# Fitting a nanobody to Aquimarina dihydroorotase

A surface that mixes opposite charges, hydrophobic side chains and exposed backbone poses a problem of placement: a binder must cover the nonpolar patches while giving each polar group it buries a partner. This site on dihydroorotase from Aquimarina is such a surface, and the binder is a nanobody. All structures and outcomes here come from computer prediction, with no binding measured.

The target, possibly one domain of the enzyme: MKKILIFALLSFFIAKGHGNTSNAQDPIEVGDILVIGKPSAQQYQHIHFPKTNFIIKKGGIPNYKSLIGERVIVTEVAQDKEGNRKITLKREDGRKFFNSISRVKINLEKALENKEVVLVR

The starting nanobody: QVQLVESGGGSAQPGGSLRLSCAVSGSIFNLYEAGWFRQAPGKQRELVARINLVVGRTNYADSVKGRFTISRDNGWNTVYLQSNSLKPEDSAVYYCNVLRFSIPSPVAEYYWGQGTQVTVSS

Backbone model:
Amino acid sequence: MKKILIFALLSFFIAKGHGNTSNAQDPIEVGDILVIGKPSAQQYQHIHFPKTNFIIKKGGIPNYKSLIGERVIVTEVAQDKEGNRKITLKREDGRKFFNSISRVKINLEKALENKEVVLVR
Amino acid sequence: QVQLVESGGGSAQPGGSLRLSCAVSGSIFNLYEAGWFRQAPGKQRELVARINLVVGRTNYADSVKGRFTISRDNGWNTVYLQSNSLKPEDSAVYYCNVLRFSIPSPVAEYYWGQGTQVTVSS
Repeated sequence: MKKILIFALLSFFIAKGHGNTSNAQDPIEVGDILVIGKPSAQQYQHIHFPKTNFIIKKGGIPNYKSLIGERVIVTEVAQDKEGNRKITLKREDGRKFFNSISRVKINLEKALENKEVVLVR
Repeated sequence: QVQLVESGGGSAQPGGSLRLSCAVSGSIFNLYEAGWFRQAPGKQRELVARINLVVGRTNYADSVKGRFTISRDNGWNTVYLQSNSLKPEDSAVYYCNVLRFSIPSPVAEYYWGQGTQVTVSS
């Protein structure tokens, strides 16, 4: 049997997700790529970037819109009791967000709904 | 719909230059990224260069850094790859792509050109 069949079975098993199939949600897994979109208000509401003062203390520049169009990788997926997914993202290129922090958390469903992040197909 | 047409390929001598163009037509709004990829016979398609169309940041494969430059025109209708100091290892079919955000869904999709051949003599 070729290794391709084993990968296909694992992909099918992973695509069903960890208990999320009952809600017909798209599976999101560690390693998946998203793209940062525009903030849905004057600031991002569903991506939990650091506050301006924290970024400045770390020697960074709080230029939040500089991330529009940038690719990010899912590093962790967690789900609360209500089914909302909080996921952790890092930049695909390995740089820190604003030279200050390497990972940020998002509320996935609201971030997608408000196009603060988008899926790549 | 977005359509891409590459041009500017051809033959070059080692150390020579070519300027590849990618003409983008159709809906040019909500384009967030453009890129150039290449594929040599028997190899997988690989990234050459990428540009974030919103903020202008560029990224390059290590194999082309300092030799290739991705850019765009003022009209946002054409993406370029200036390919200098060409090597035989740069011989490949070069493809451009763009990433377009869909409306109303929270999905982005890549659109690809047909490719243009670059051949650098050994």

Numbering runs sequentially along each chain, without an antibody scheme. Substitutions are always in the binder, and each variant is made from and compared with the parent, the best design so far.

## 1. Y32K/N52Q/V54Y

Binder Tyr32, in CDR1, rests on target Gly69. In CDR2, Val54 touches target Ile68, while Asn52 lies against target Gly69 and hydrogen-bonds to Glu70 and the Ile68 backbone. Together, the substitutions sharply lower predicted affinity. No reliable pose emerges, and the loss cannot be divided among them.

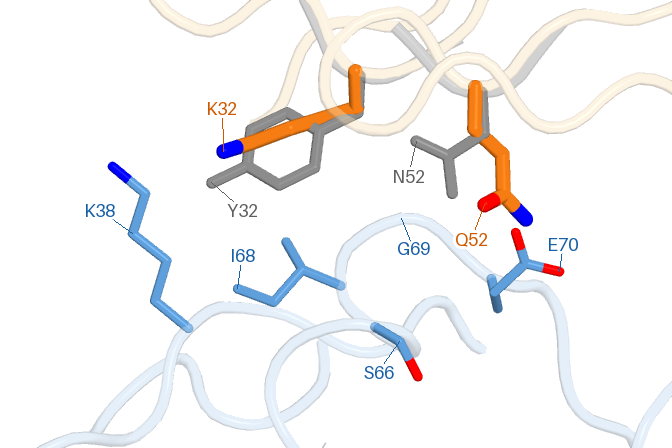
N52Q and Y32K laid onto the parent's pose near target Ile68, Gly69 and Glu70, with old side chains gray, new ones orange and target residues blue. Dashes in these pictures mark polar contacts in a single prediction; only those that persist from model to model count as bonds in the text.

## 2. N52R

Here only Asn52 changes, trading the amide that bonds to target Ile68 and Glu70 for a long cation. In short, binding is predicted to be much worse, with no dependable pose. Arginine could in principle pair with Glu70, but is probably too long for a spot so near the target backbone.

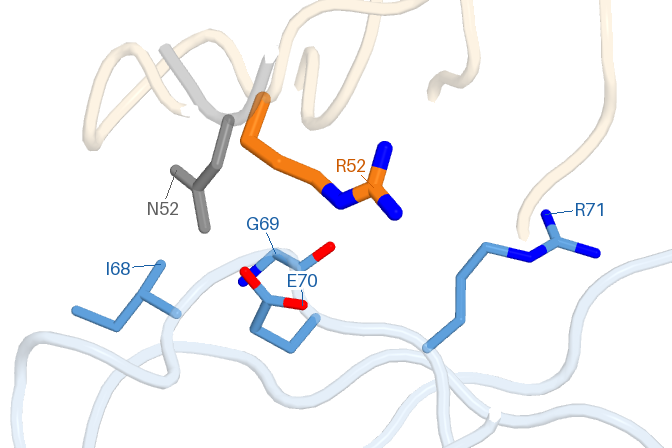
N52R with target Ile68, Gly69, Glu70 and Arg71.

## 3. R57K/P104A/P106S

Arg57 of CDR2 forms a salt bridge with target Glu70, near target Arg91 and Arg95. In CDR3, Pro104 makes a backbone hydrogen bond to target Lys115; Pro106 touches target Leu112 and pairs backbones with Leu119. On balance, predicted binding is unaffected, and the parent stays.

Lys57 loses the bridge, Ala104 has no lasting contact, and Ser106 only grazes the target, while binder Tyr32 gains target Val35. The contacts do not explain why these losses cost so little.

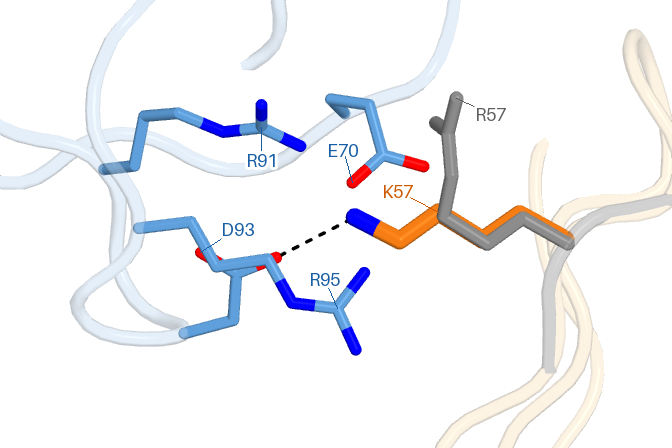
R57K with target Glu70, Arg91, Asp93 and Arg95, the parent laid onto the variant's pose.

## 4. N52V/V107H

Asn52 supplies hydrogen bonds to target Ile68 and Glu70, and Val107 of CDR3 lies against target Leu119 and Arg121. This pair greatly reduces predicted affinity and yields no trustworthy pose. Valine cannot make the amide's bonds, a plausible cause, although His107 may also contribute.

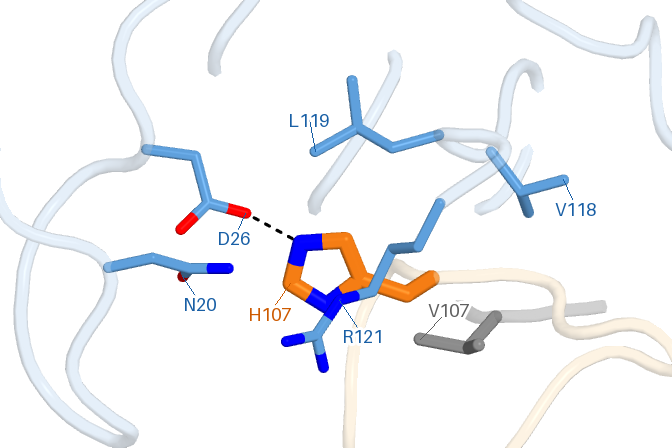
V107H with target Asp26, Val118, Leu119 and Arg121.

## 5. E33S/N52V

Valine again replaces the hydrogen-bonding Asn52, and serine replaces Glu33 of CDR1, which only brushes target Arg71. The predicted result is much weaker binding, again without a settled pose. Suspicion falls on the shared N52V, but removing an acid near Arg71 could also matter.

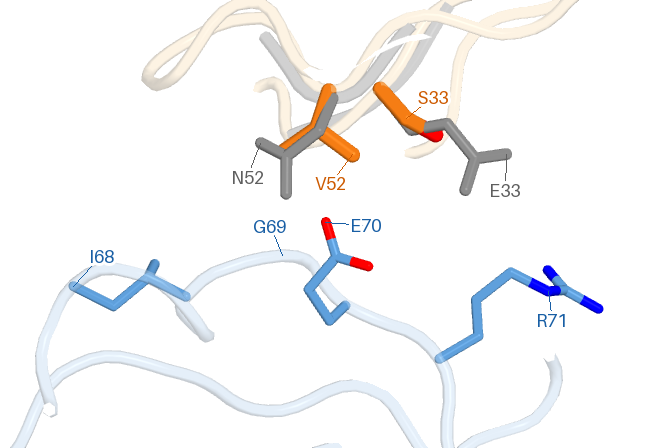
N52V and E33S laid onto the parent's pose near target Ile68, Gly69, Glu70 and Arg71.

## 6. N52Q

Glutamine keeps the amide that Asn52 offers target Ile68 and Glu70, but adds one methylene. The computed verdict is far poorer binding, with no credible pose. The position appears to need both the amide and its exact reach. This substitution alone could account for the first variant's result.

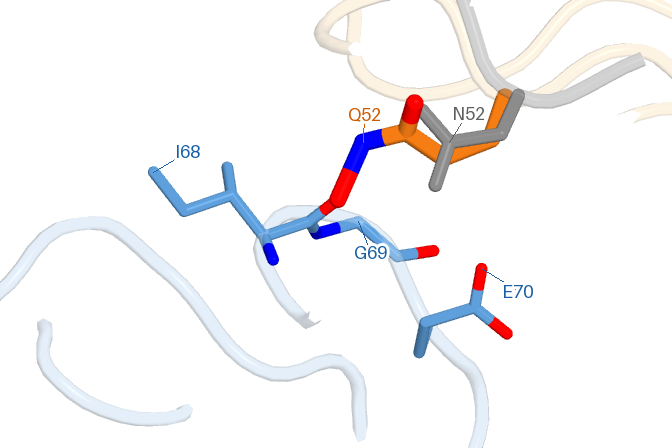
N52Q with target Ile68, Gly69 and Glu70.

## 7. E33W

Binder Glu33, in light contact with target Arg71, becomes a bulky aromatic residue. This cuts predicted affinity severely, and the model cannot place the binder with confidence. The indole may crowd the interface, and it removes a charge that complements Arg71.

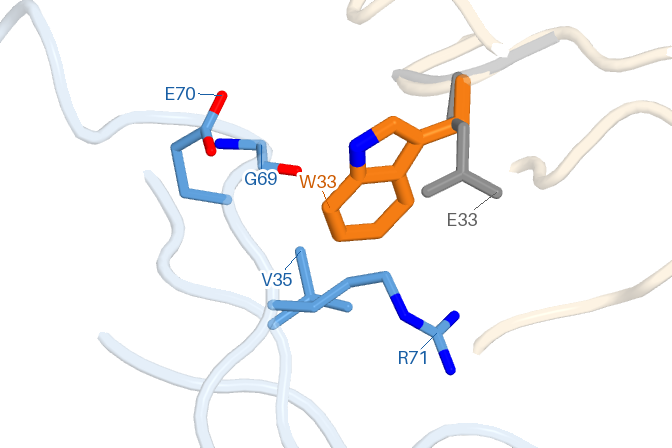
E33W laid onto the parent's pose near target Val35, Gly69, Glu70 and Arg71.

## 8. F101E/V107T/Y110D

In CDR3, Phe101 covers target Val35 and Val118, Val107 meets target Leu119 and Arg121, and Tyr110 hydrogen-bonds to target Arg71 while touching Val120. In brief, binding is expected to be unchanged, so the parent stays.

The pose shifts. Glu101 forms a salt bridge with target Lys115, Asp110 forms another with target Arg71, and Thr107 keeps the valine's contacts. The new ion pairs may offset the lost aromatic packing.

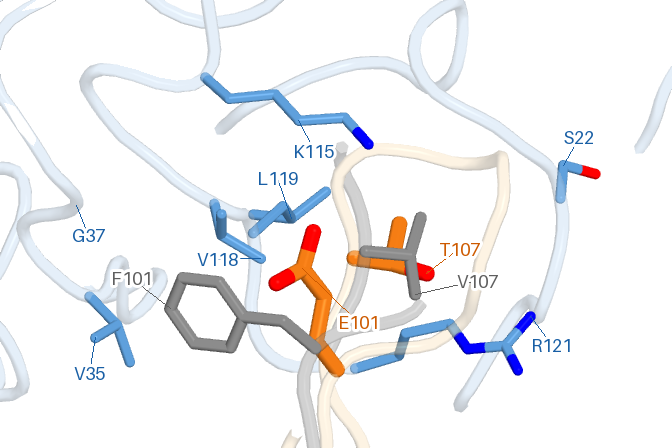
V107T and F101E with target Val35, Lys115, Val118, Leu119 and Arg121.

## 9. S105W

Ser105 of CDR3 has no persistent target contact. With tryptophan there, the prediction is poorer binding. The ring finds no partner, binder Leu99 gains target Val120, and Pro104 loses its bond to target Lys115. Variants 3 and 8 lose that bond without a net penalty, so the contacts leave this decline unexplained.

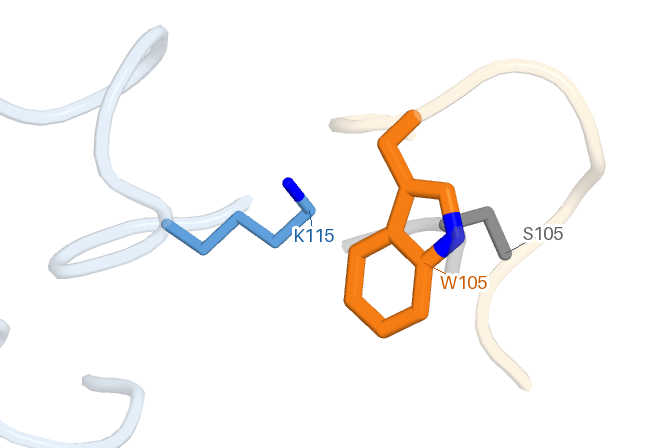
S105W with target Lys115.

## 10. P106D/A108R

Binder Pro106 touches target Leu112 and pairs backbones with Leu119, while Ala108 pairs with the backbones of target Leu119 and Arg121. The two substitutions lower predicted affinity drastically, leaving no reliable pose. An acid beside Leu112 or a long cation near Arg121 might disturb this pairing, but neither is tested alone.

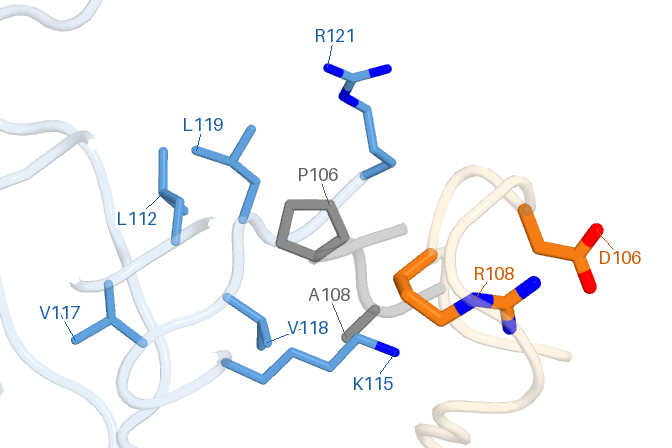
A108R and P106D laid onto the parent's pose near target Leu112, Val118, Leu119 and Arg121.

## 11. V55I/P106H/V107I

Val55 of CDR2 touches target Ser66. Pro106 meets target Leu112 and the Leu119 backbone, and Val107 meets target Leu119 and Arg121. In short, the substitutions are predicted to give better binding, and this variant becomes the parent.

Ile55 reaches target Glu70 as well as Ser66, and Ile107 lies against target Arg121. His106 keeps the proline's contacts and adds a hydrogen bond to target Asp26. Extending contact while preserving backbone pairing probably helps, though no single substitution can be credited.

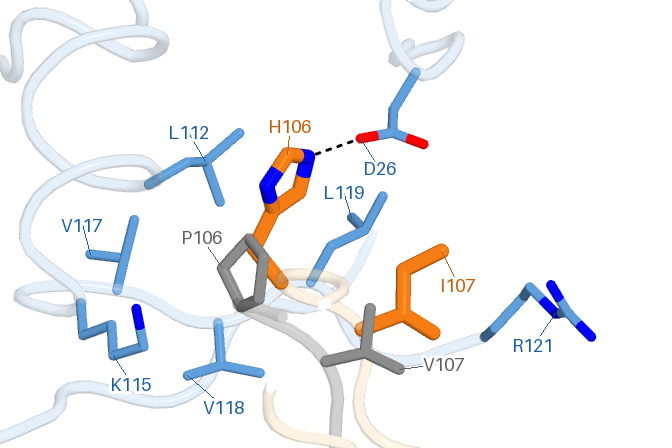
P106H and V107I with target Asp26, Leu112, Leu119 and Arg121.

## 12. R57S/H106P/I107V

In this parent, Arg57 forms salt bridges with target Glu70 and Asp93, His106 bonds to target Asp26, and Ile107 touches target Arg121. Serine enters at 57 and the other two revert. The net prediction is much poorer binding.

Ser57 hydrogen-bonds to target Glu70, but both bridges and the Asp26 bond disappear. These losses may add up; Arg57 cannot take sole blame, especially as variant 3 tolerates losing its bridge.

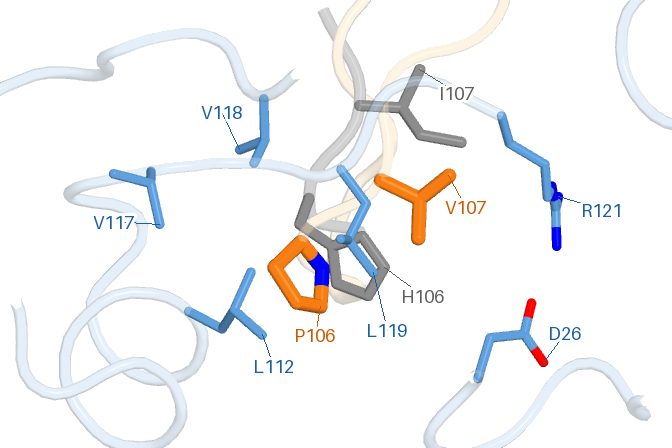
H106P and I107V with target Asp26, Leu112, Leu119 and Arg121.

## 13. E33D

Binder Glu33 makes a salt bridge with target Arg71 in the current parent. Shortening it by one methylene lowers predicted affinity. Asp33 keeps the charge but scarcely reaches the arginine, suggesting that length matters along with charge.

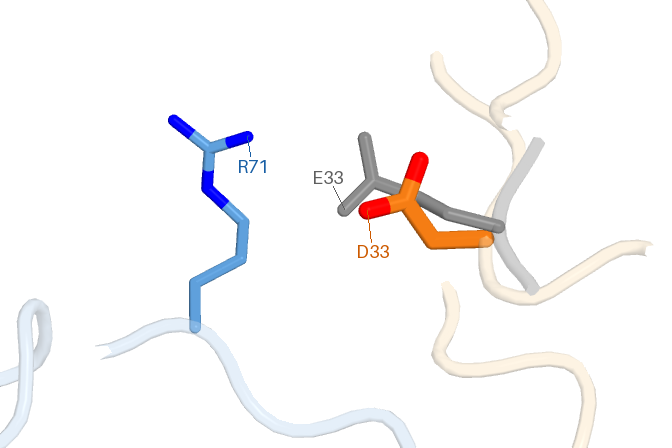
E33D with target Arg71.

## 14. I28T

Ile28 of CDR1 makes no stable contact with the target. Put briefly, threonine is expected to change nothing, and the parent stays. Thr28 also stays clear of the target, which probably explains the tolerance.

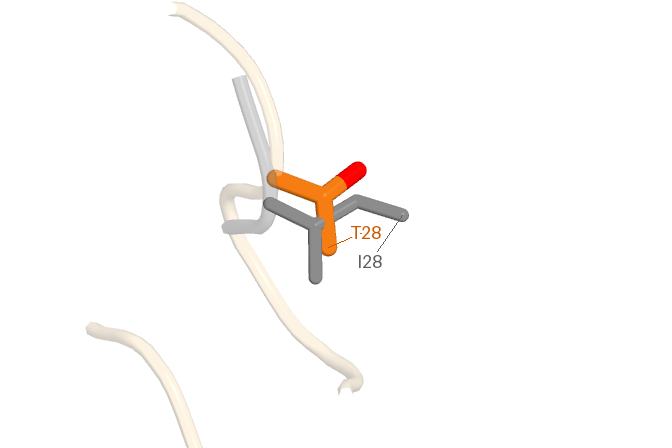
I28T, with no target residue close enough to draw.

## 15. S102P

Ser102 follows Phe101 in CDR3 and has no regular target partner. The computed outcome for proline is improved binding, and this variant becomes the parent.

Pro102 settles against target Val118, binder Phe101 gains target Gly37 and Val117, and binder Tyr32 gains target Ile68. Leu99 loses target Val120, and Ala108 its bond to target Arg121. Proline restricts backbone rotation, so it may hold the loop in a shape that seats Phe101 better.

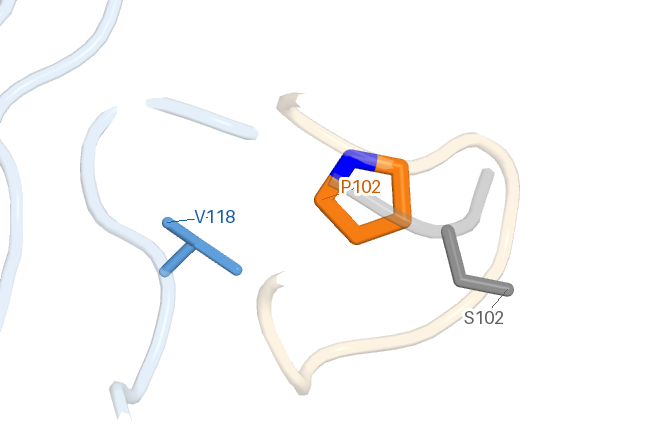
S102P with target Val118.

## 16. N59Y/P104E

Asn59 of CDR2 just grazes target Asp93, and Pro104 makes a backbone hydrogen bond to target Lys115. Together, these substitutions raise predicted affinity, and both pass into the new parent.

Tyr59 hydrogen-bonds to target Glu70 and lies against Asp93, which loses its bridge to binder Arg57. Glu104 hardly touches target Lys115, whose backbone-mediated bond with the binder now involves Ile103. Tyrosine's reach is a plausible source of the gain, but its effect is not isolated.

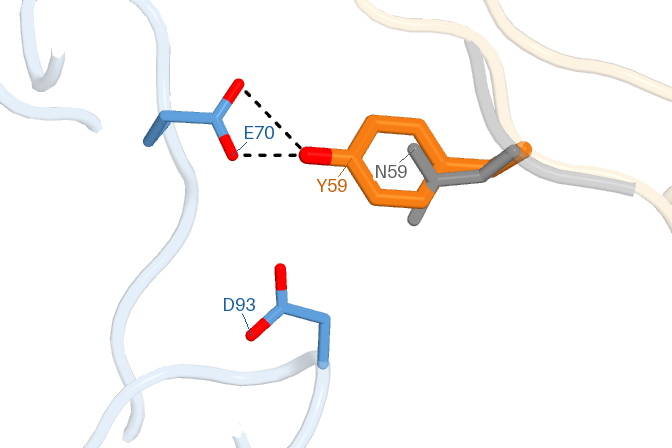
N59Y with target Glu70 and Asp93.

## 17. I103V

Binder Ile103 holds target Lys115 through a backbone hydrogen bond. In short, valine leaves predicted binding unchanged, so the parent stays. Val103 keeps the bond, presumably because it does not depend on the missing methyl group.

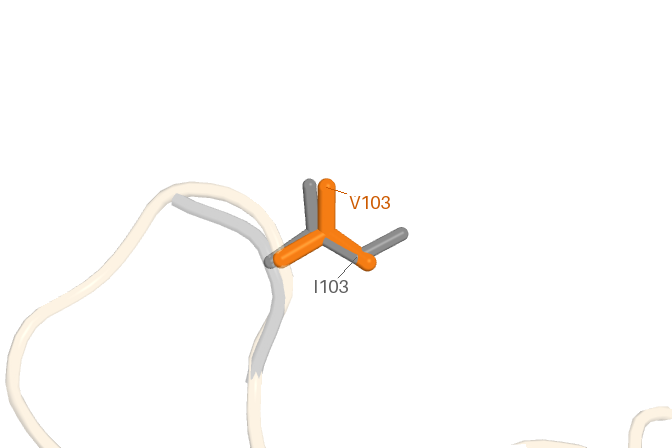
I103V, with no target residue close enough to draw.

## What the target asks of a binder

The best design is variant 16, carrying V55I/N59Y/S102P/P104E/P106H/V107I. Its interface is modelled with confidence, and it is predicted to bind far better than the starting nanobody.

Its sequence: QVQLVESGGGSAQPGGSLRLSCAVSGSIFNLYEAGWFRQAPGKQRELVARINLVIGRTYYADSVKGRFTISRDNGWNTVYLQSNSLKPEDSAVYYCNVLRFPIESHIAEYYWGQGTQVTVSS

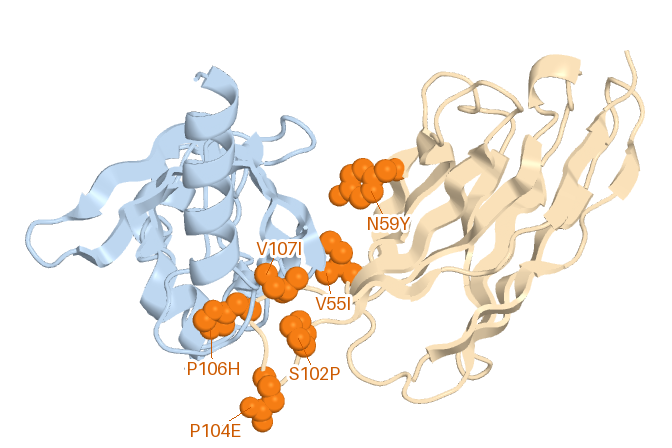
The final complex, target pale blue and binder pale orange, with side chains that differ from the start as orange spheres.

Around target Ile68 to Arg71, the predictions favor polar side chains of the right length. Asn52 appears the most exacting, and Glu33 reaches target Arg71 better than aspartate does. Binder Arg57 and Tyr59 engage target Glu70, Ile55 adds packing, and Arg50 pairs with target Glu92.

Along target Val117 to Arg121, they favor a CDR3 that combines packing with backbone pairing. Phe101 and Pro102 cover target Val118, His106 and small Ala108 pair with the target Leu119 backbone, and the histidine also reaches target Asp26. Ile107 and Tyr110 complete the cover, although acids at 101 and 110 are tolerated in one combination. Binder positions 28 and 103 accept modest changes.

The predictions argue against replacing Asn52, shortening Glu33, placing tryptophan at 33 or 105, introducing Asp106 with Arg108, or combining Ser57 with reversions at 106 and 107.